A nanobody against ribosomal protein bS6

The target was bS6, a protein of the small ribosomal subunit, from an unclassified Hydrogenobaculum. The site spanned a helix, neighbouring strands and loops, and the C-terminal tail. All structures and binding effects here were computed, and however plausible, they remain predictions.

Target sequence: MSSKHYRAQRMYESVVVFKPTLTEDEYNTKLNEVKDFIAKKGGNIVHEEDWGTKNLAYKISGFGHGRYHFFKIFSTNPQLPNDLDFYYKINEDVIRWLNILSKETNEEKVSQ

Starting nanobody: EVQLVESGGGLVQAGGSLRLSCVASGISLKDNYMAWYRQPPGNERDWVATIRQGSTYYADSVKGRFTVSRDNAKNTLYLQMNSLEPEDTATYYCWDTKANIWGQGTLVTVSS

Modelled complex:
Amino acid sequence: MSSKHYRAQRMYESVVVFKPTLTEDEYNTKLNEVKDFIAKKGGNIVHEEDWGTKNLAYKISGFGHGRYHFFKIFSTNPQLPNDLDFYYKINEDVIRWLNILSKETNEEKVSQ
Amino acid sequence: EVQLVESGGGLVQAGGSLRLSCVASGISLKDNYMAWYRQPPGNERDWVATIRQGSTYYADSVKGRFTVSRDNAKNTLYLQMNSLEPEDTATYYCWDTKANIWGQGTLVTVSS
Repeated sequence: MSSKHYRAQRMYESVVVFKPTLTEDEYNTKLNEVKDFIAKKGGNIVHEEDWGTKNLAYKISGFGHGRYHFFKIFSTNPQLPNDLDFYYKINEDVIRWLNILSKETNEEKVSQ
Repeated sequence: EVQLVESGGGLVQAGGSLRLSCVASGISLKDNYMAWYRQPPGNERDWVATIRQGSTYYADSVKGRFTVSRDNAKNTLYLQMNSLEPEDTATYYCWDTKANIWGQGTLVTVSS
């Protein structure tokens, strides 16, 4: 192969903000639905953080705060960020989101 | 030390079947986010299948032909590959996303 065909697989960062009115059980259910969607689209979550409830700089859909969650996602699906953007856009429990290509590459560990 | 060891690859004629195994040691596979990837000769590694909390997800190119499963008692991930096509020729890798570790791979060659 004349071109470098083994570019690092892509790492994406996804921040999703849920309505603050979800109960803890509802939040966990919705979060798991997001994780299942990511898996369905060929994404693999390598790290996640619960950033908790935070104030918004301005109201979104009538809310002044939201429940933030962060995912770092490894994927070989180049459409993953677009698929996830659409999923969040049509999800009535999601009030804000951002999906970006991470500058980080996935450092592979190969078992001996 | 965490290890993932793939096995079961080999030469098979088109239309044939193979079962790949990925045996883990040093980590429990129970409820882990596990995936199979493949790298065709001269190409990038590409997603094949994921198992998460008992749910399974597949790339479009393998749906209906491949089945991912897990035996928690044997700490082993399986990929049953049926109706193999020459385009399935690749080195197959298992990946534990929680540990962010890959196996060494097992080569599958499908002859026409």

Numbering is sequential along each chain, not by an antibody scheme. The starting nanobody served as the first working design.

Y33→M/R52→N/Y57→A changed three binder residues facing the target helix. Y33 in CDR1 had touched target A39 and N44 and hydrogen-bonded to the backbone of A39 and G43. In CDR2, R52 had formed a salt bridge with target D36 and a hydrogen bond with N32, while Y57 had contacted D36, A39 and K40. The change was predicted to hurt binding badly, and no reliable pose emerged. Losing two rings and a charge probably stripped away too much.

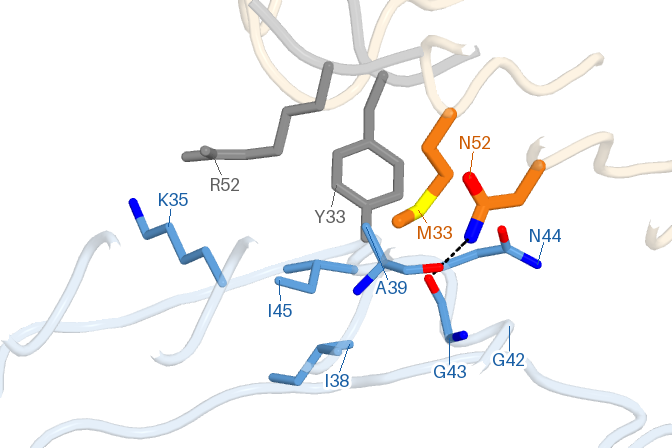
Y33→M/R52→N near target K35, A39 and N44, with old side chains gray, new ones orange and target residues blue. Throughout, dashed lines are the polar contacts of just the one model drawn; the discussion ignores those that don't recur across predictions.

Y33→E/R52→K/T97→I replaced the same binder tyrosine and arginine, along with T97 in CDR3, which had rested on target N44. Predicted binding deteriorated sharply, leaving the placement uncertain. Lysine kept the charge but lacked arginine's spread of hydrogen-bond donors, though either other mutation could have been responsible.

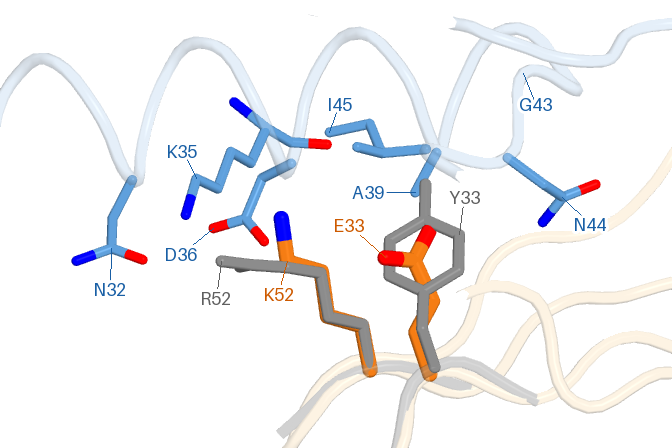
Y33→E/R52→K laid onto the earlier pose, near target N32, D36 and A39.

Y33→F/W95→Y/T97→S altered three binder residues that had all touched target N44, with W95 in CDR3 also covering V46 and F74. With these adopted, the target was expected to be held more tightly. F33 lay against target K35, A39, N44 and I45, Y95 kept N44 and F74, and S97 hydrogen-bonded to the I45 backbone. The hydrogen bonds of Y33 went, as did one from binder D46 to target T76. Smaller side chains may have fitted better around N44. This variant became the working design.

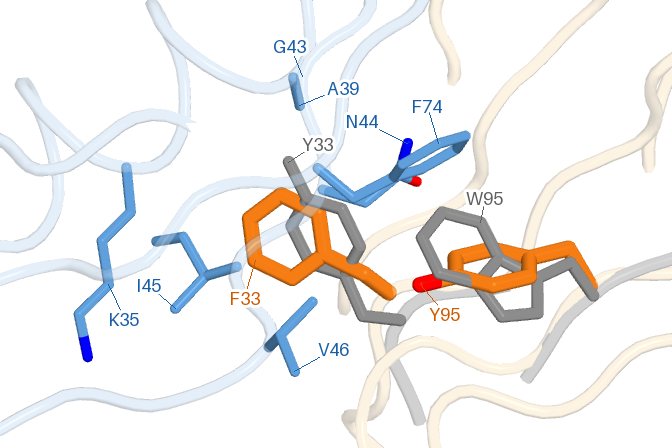
Y33→F/W95→Y beside target A39, N44, V46 and F74.

F33→L/R52→L/S97→F removed the binder ring near target A39, the salt bridge to D36 and the hydrogen bond to I45. With these in place, the modelled binder held the target far worse and had no dependable pose. Leucine could not pair with D36, and phenylalanine may have crowded the strand.

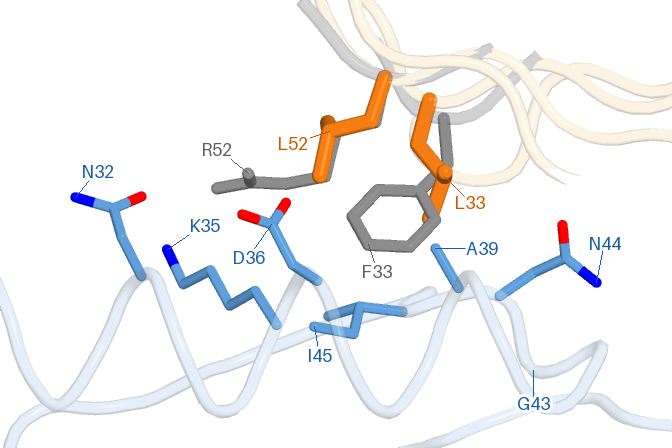
F33→L/R52→L laid onto the earlier pose, near target K35, D36 and A39.

Y95→F/S97→V/I101→L lay wholly in CDR3, where Y95 had touched target N44 and F74, S97 had bonded to I45, and I101 had rested on the tail at K109, V110 and S111. The set was a major predicted setback, with no trustworthy pose. The substitutions were modest, but valine could not supply serine's hydrogen bond, which may have mattered.

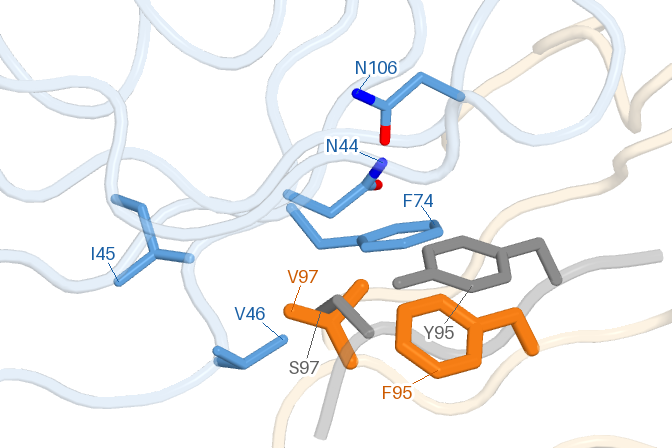
S97→V/Y95→F near target N44, I45, V46 and F74.

I101→K changed only the binder isoleucine lying along target K109 to S111. Introduced into the working design, it produced a loss in computed binding. The lysine made no lasting contact, suggesting that a flexible, charged side chain was a poor substitute for hydrophobic packing beside target K109.

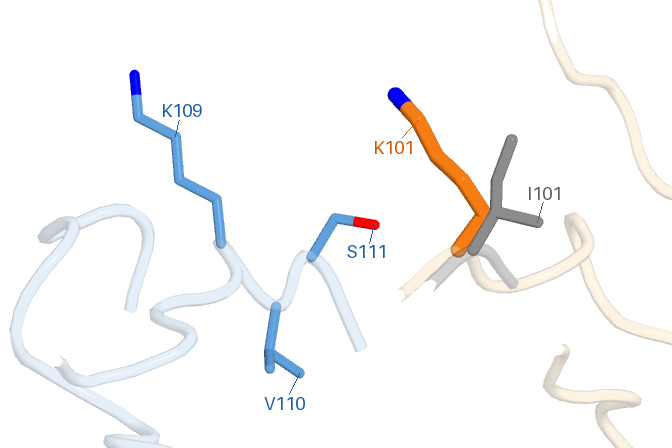
I101→K beside target K109, V110 and S111.

F33→L/Y95→W/N100→Y replaced two binder rings touching target N44, plus N100 in CDR3, which had contacted V46 and hydrogen-bonded to N106. The combination was predicted to hurt binding severely and gave no convincing pose. The starting design had accommodated W95, so suspicion fell more on the leucine or the bulky new tyrosine.

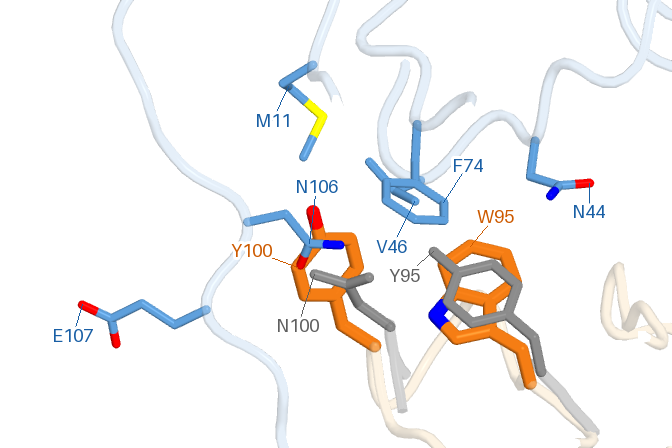
N100→Y/Y95→W near target V46, F74 and N106.

F33→V/Y57→W/Y95→F exchanged three binder aromatics. F33 had spanned target K35, A39, N44 and I45, Y57 had lain on A39 and K40, and Y95 on N44 and F74. Predicted binding improved. V33 only grazed target N44, W57 added D36, and F95 traded F74 for V46. The hydrogen bond of binder S97 moved to target N44, binder D46 regained target T76, and binder Q3 bonded to the backbone of target Q112. The interface may have settled into a better fit, though no single mutation could be credited. All three were carried forward.

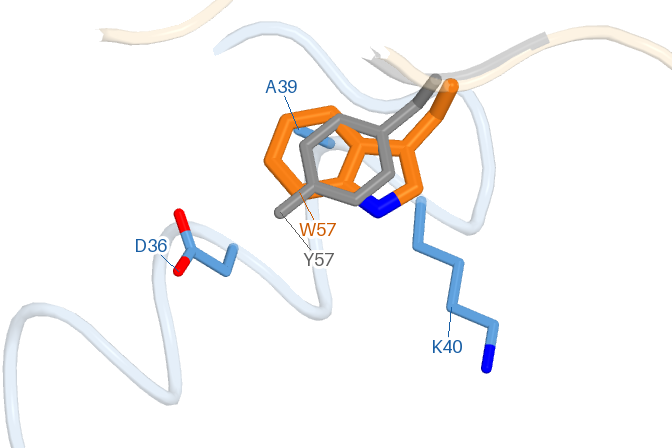
Y57→W beside target D36, A39 and K40.

T50→P/W57→L/S97→K altered binder T50 in CDR2, which had brushed target A39 and N44, the ring on the helix and the serine bonded to N44. With these adopted, the target was expected to be held much more weakly, and the pose was unresolved. Proline may have distorted the binder's strand, or lysine overfilled the serine's space.

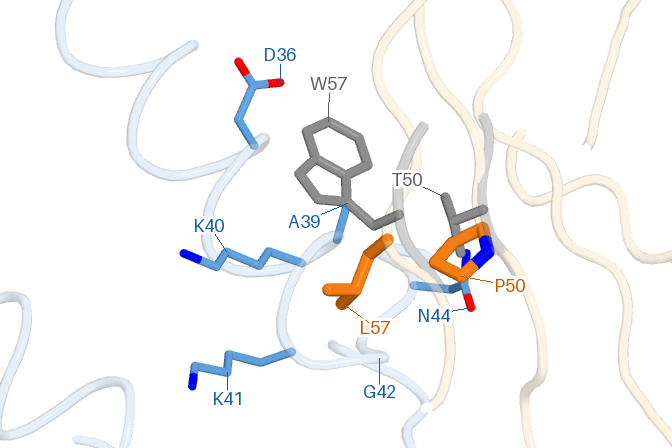
W57→L/T50→P laid onto the earlier pose, near target A39, K40 and N44.

R52→L/W57→Y/S97→F replaced the binder's partners for target D36, for the helix surface at A39 and K40, and for N44. The modelled binder fared far worse, with no credible pose. Tyrosine had served at 57 before, so the lost salt bridge and the bulk at 97 were likelier causes.

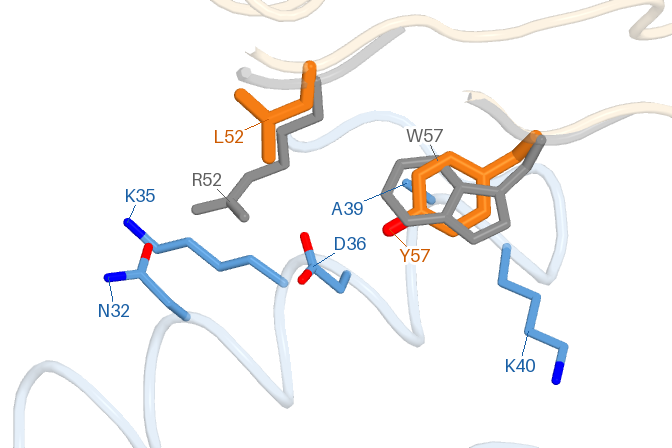
R52→L/W57→Y laid onto the earlier pose, near target N32, D36 and K40.

V33→W/W57→D/I101→V changed the binder's light contact with target N44, its ring on the helix and its packing on the tail. This was a large setback for predicted binding, and no pose could be trusted. Aspartate gave up the ring and may have repelled target D36, while tryptophan may have been too large at 33.

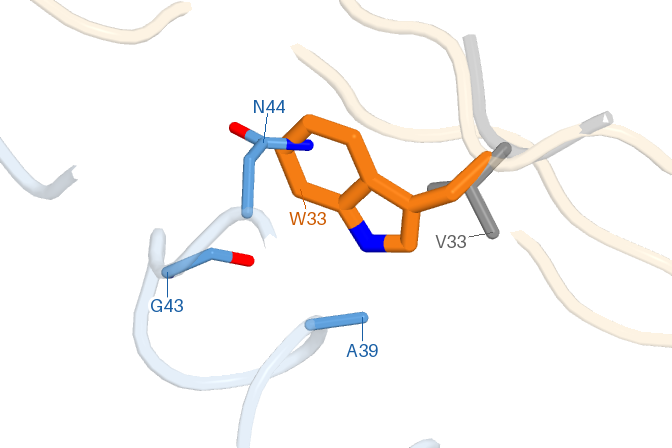
V33→W laid onto the earlier pose, near target A39, G43 and N44.

R52→Y/S97→L/I101→H replaced binder side chains that had engaged target D36, N44 and the tail, respectively. It produced a steep loss in computed binding, without a well-defined pose. Losing the polar pairings of both arginine and serine offered a plausible explanation.

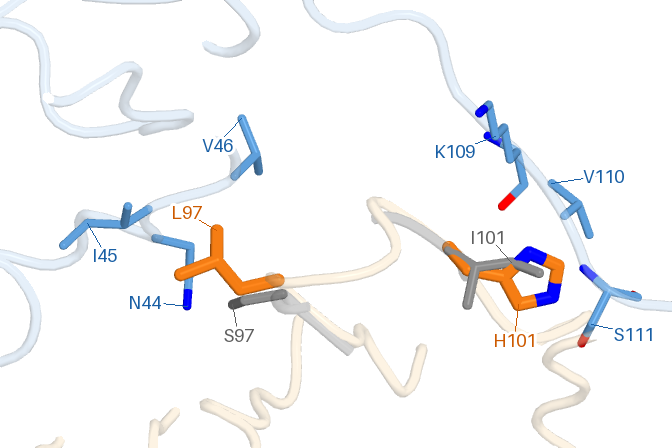
S97→L/I101→H laid onto the earlier pose, near target N44, V46 and K109 to S111.

A35→I/F95→L/I101→P altered binder A35 in CDR1, which had only skimmed target N44, along with F95 on N44 and V46 and I101 on the tail. The variant was predicted to hurt binding greatly, and its placement was uncertain. Proline may have disturbed the backbone pairing of neighbouring binder W102 with the tail, and position 95 had lost its ring.

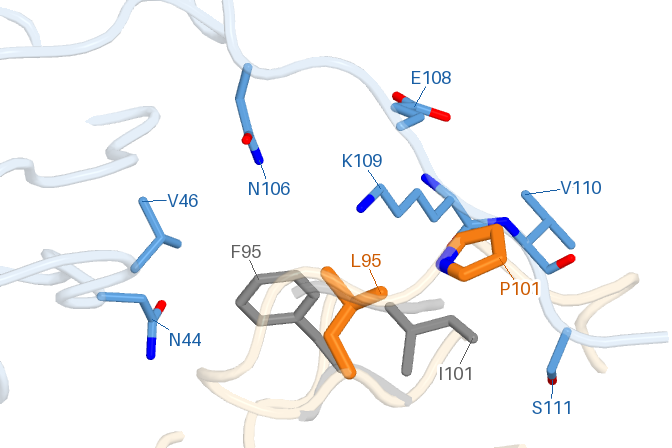
I101→P/F95→L laid onto the earlier pose, near target N44, V46 and K109 to S111.

R52→H/S97→Q/I101→R again changed the binder's contacts with target D36, N44 and the tail. Predicted binding deteriorated heavily, with no reliable pose. Histidine was probably too short and too weakly charged for the salt bridge, and glutamine, though polar, may have been too long at 97.

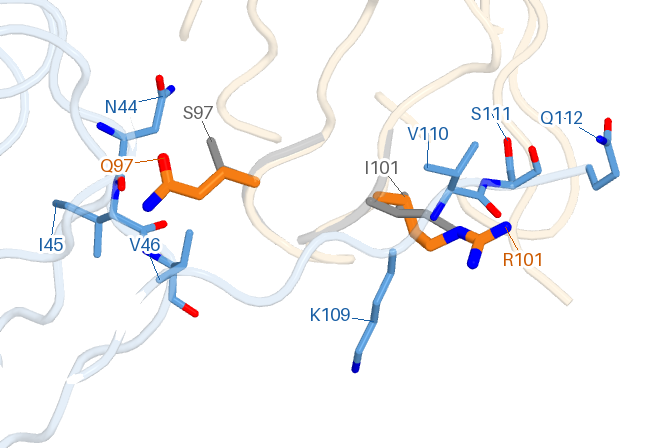
S97→Q/I101→R laid onto the earlier pose, near target N44, I45 and K109 to Q112.

W57→Y changed just the binder ring covering target D36, A39 and K40. With it adopted, the target was expected to be held more tightly. Tyrosine kept A39 and K40 but gave up D36, so the contacts did not explain the gain. The result suggested that the earlier benefit of F33→V/Y57→W/Y95→F had come from positions 33 or 95. This variant became the working design.

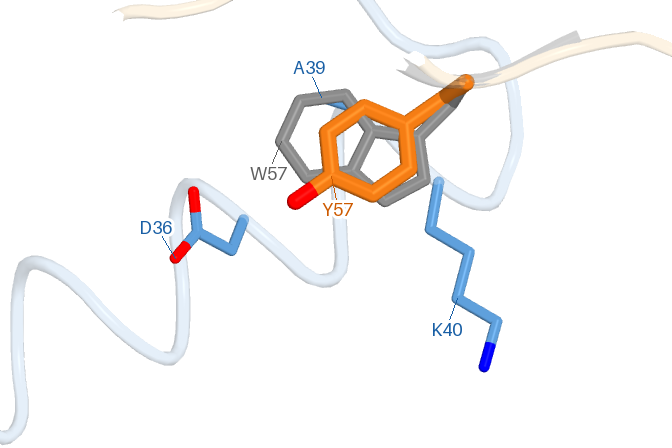
W57→Y beside target D36, A39 and K40.

I101→K was tried in this new background, where the binder isoleucine still rested on target K109 to S111. Modelled binding stayed about the same. The lysine again found no stable partner. Binder L4 and W102 lost backbone hydrogen bonds to target S111 and K109, respectively, and binder R45 lost its salt bridge to target E108. These losses did not account for the neutral result, and I101 was retained.

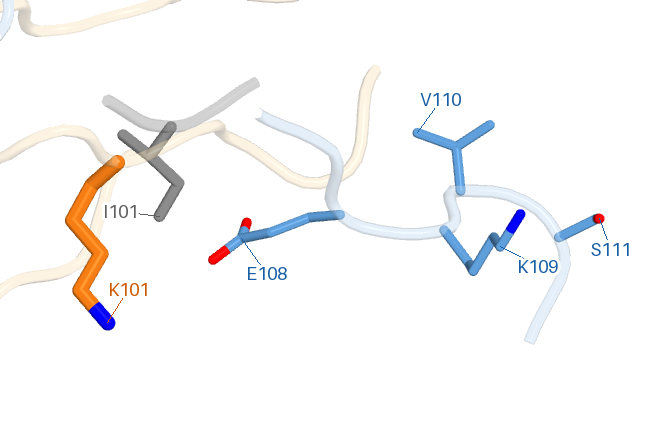
I101→K beside target E108, K109, V110 and S111.

The best design overall carried Y33→V/W95→F/T97→S relative to the start. It was predicted to bind far better, with a confidently modelled interface.

Final nanobody: EVQLVESGGGLVQAGGSLRLSCVASGISLKDNVMAWYRQPPGNERDWVATIRQGSTYYADSVKGRFTVSRDNAKNTLYLQMNSLEPEDTATYYCFDSKANIWGQGTLVTVSS

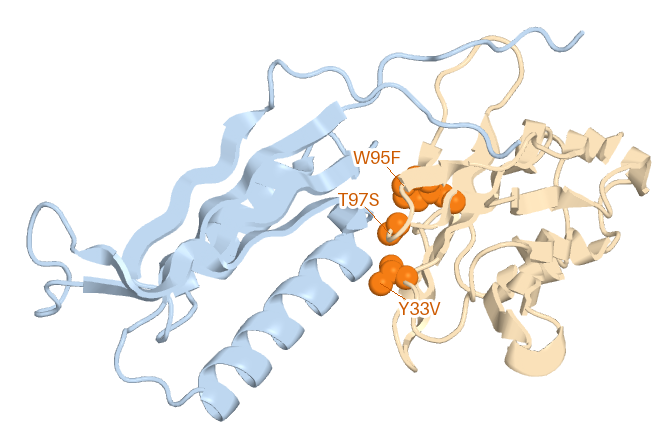
The whole final complex, with the target pale blue, the binder pale orange and side chains differing from the start as orange spheres.

Against the target helix, the predictions favored binder R52 pairing with target D36 and N32, and a ring at binder 57 over target A39 and K40, with tyrosine ahead of tryptophan. Around target N44 and V46, they favored a small hydrogen-bonding serine at binder 97 and an aromatic at 95, while valine sufficed at 33. Binder N100 bonded to target N106, and isoleucine at 101 packed on the tail, where lysine was at best neutral. The unmutated framework carried much of the rest: binder Y37, D46 and W47 met target N44 or T76, while Q3, L4, R45 and W102 held the tail.

The changes to avoid were replacing binder R52, putting anything larger than serine back at 97, removing the rings at 57 or 95, and introducing proline. Each accompanied large predicted losses, but always alongside other mutations, so their separate costs remained uncertain.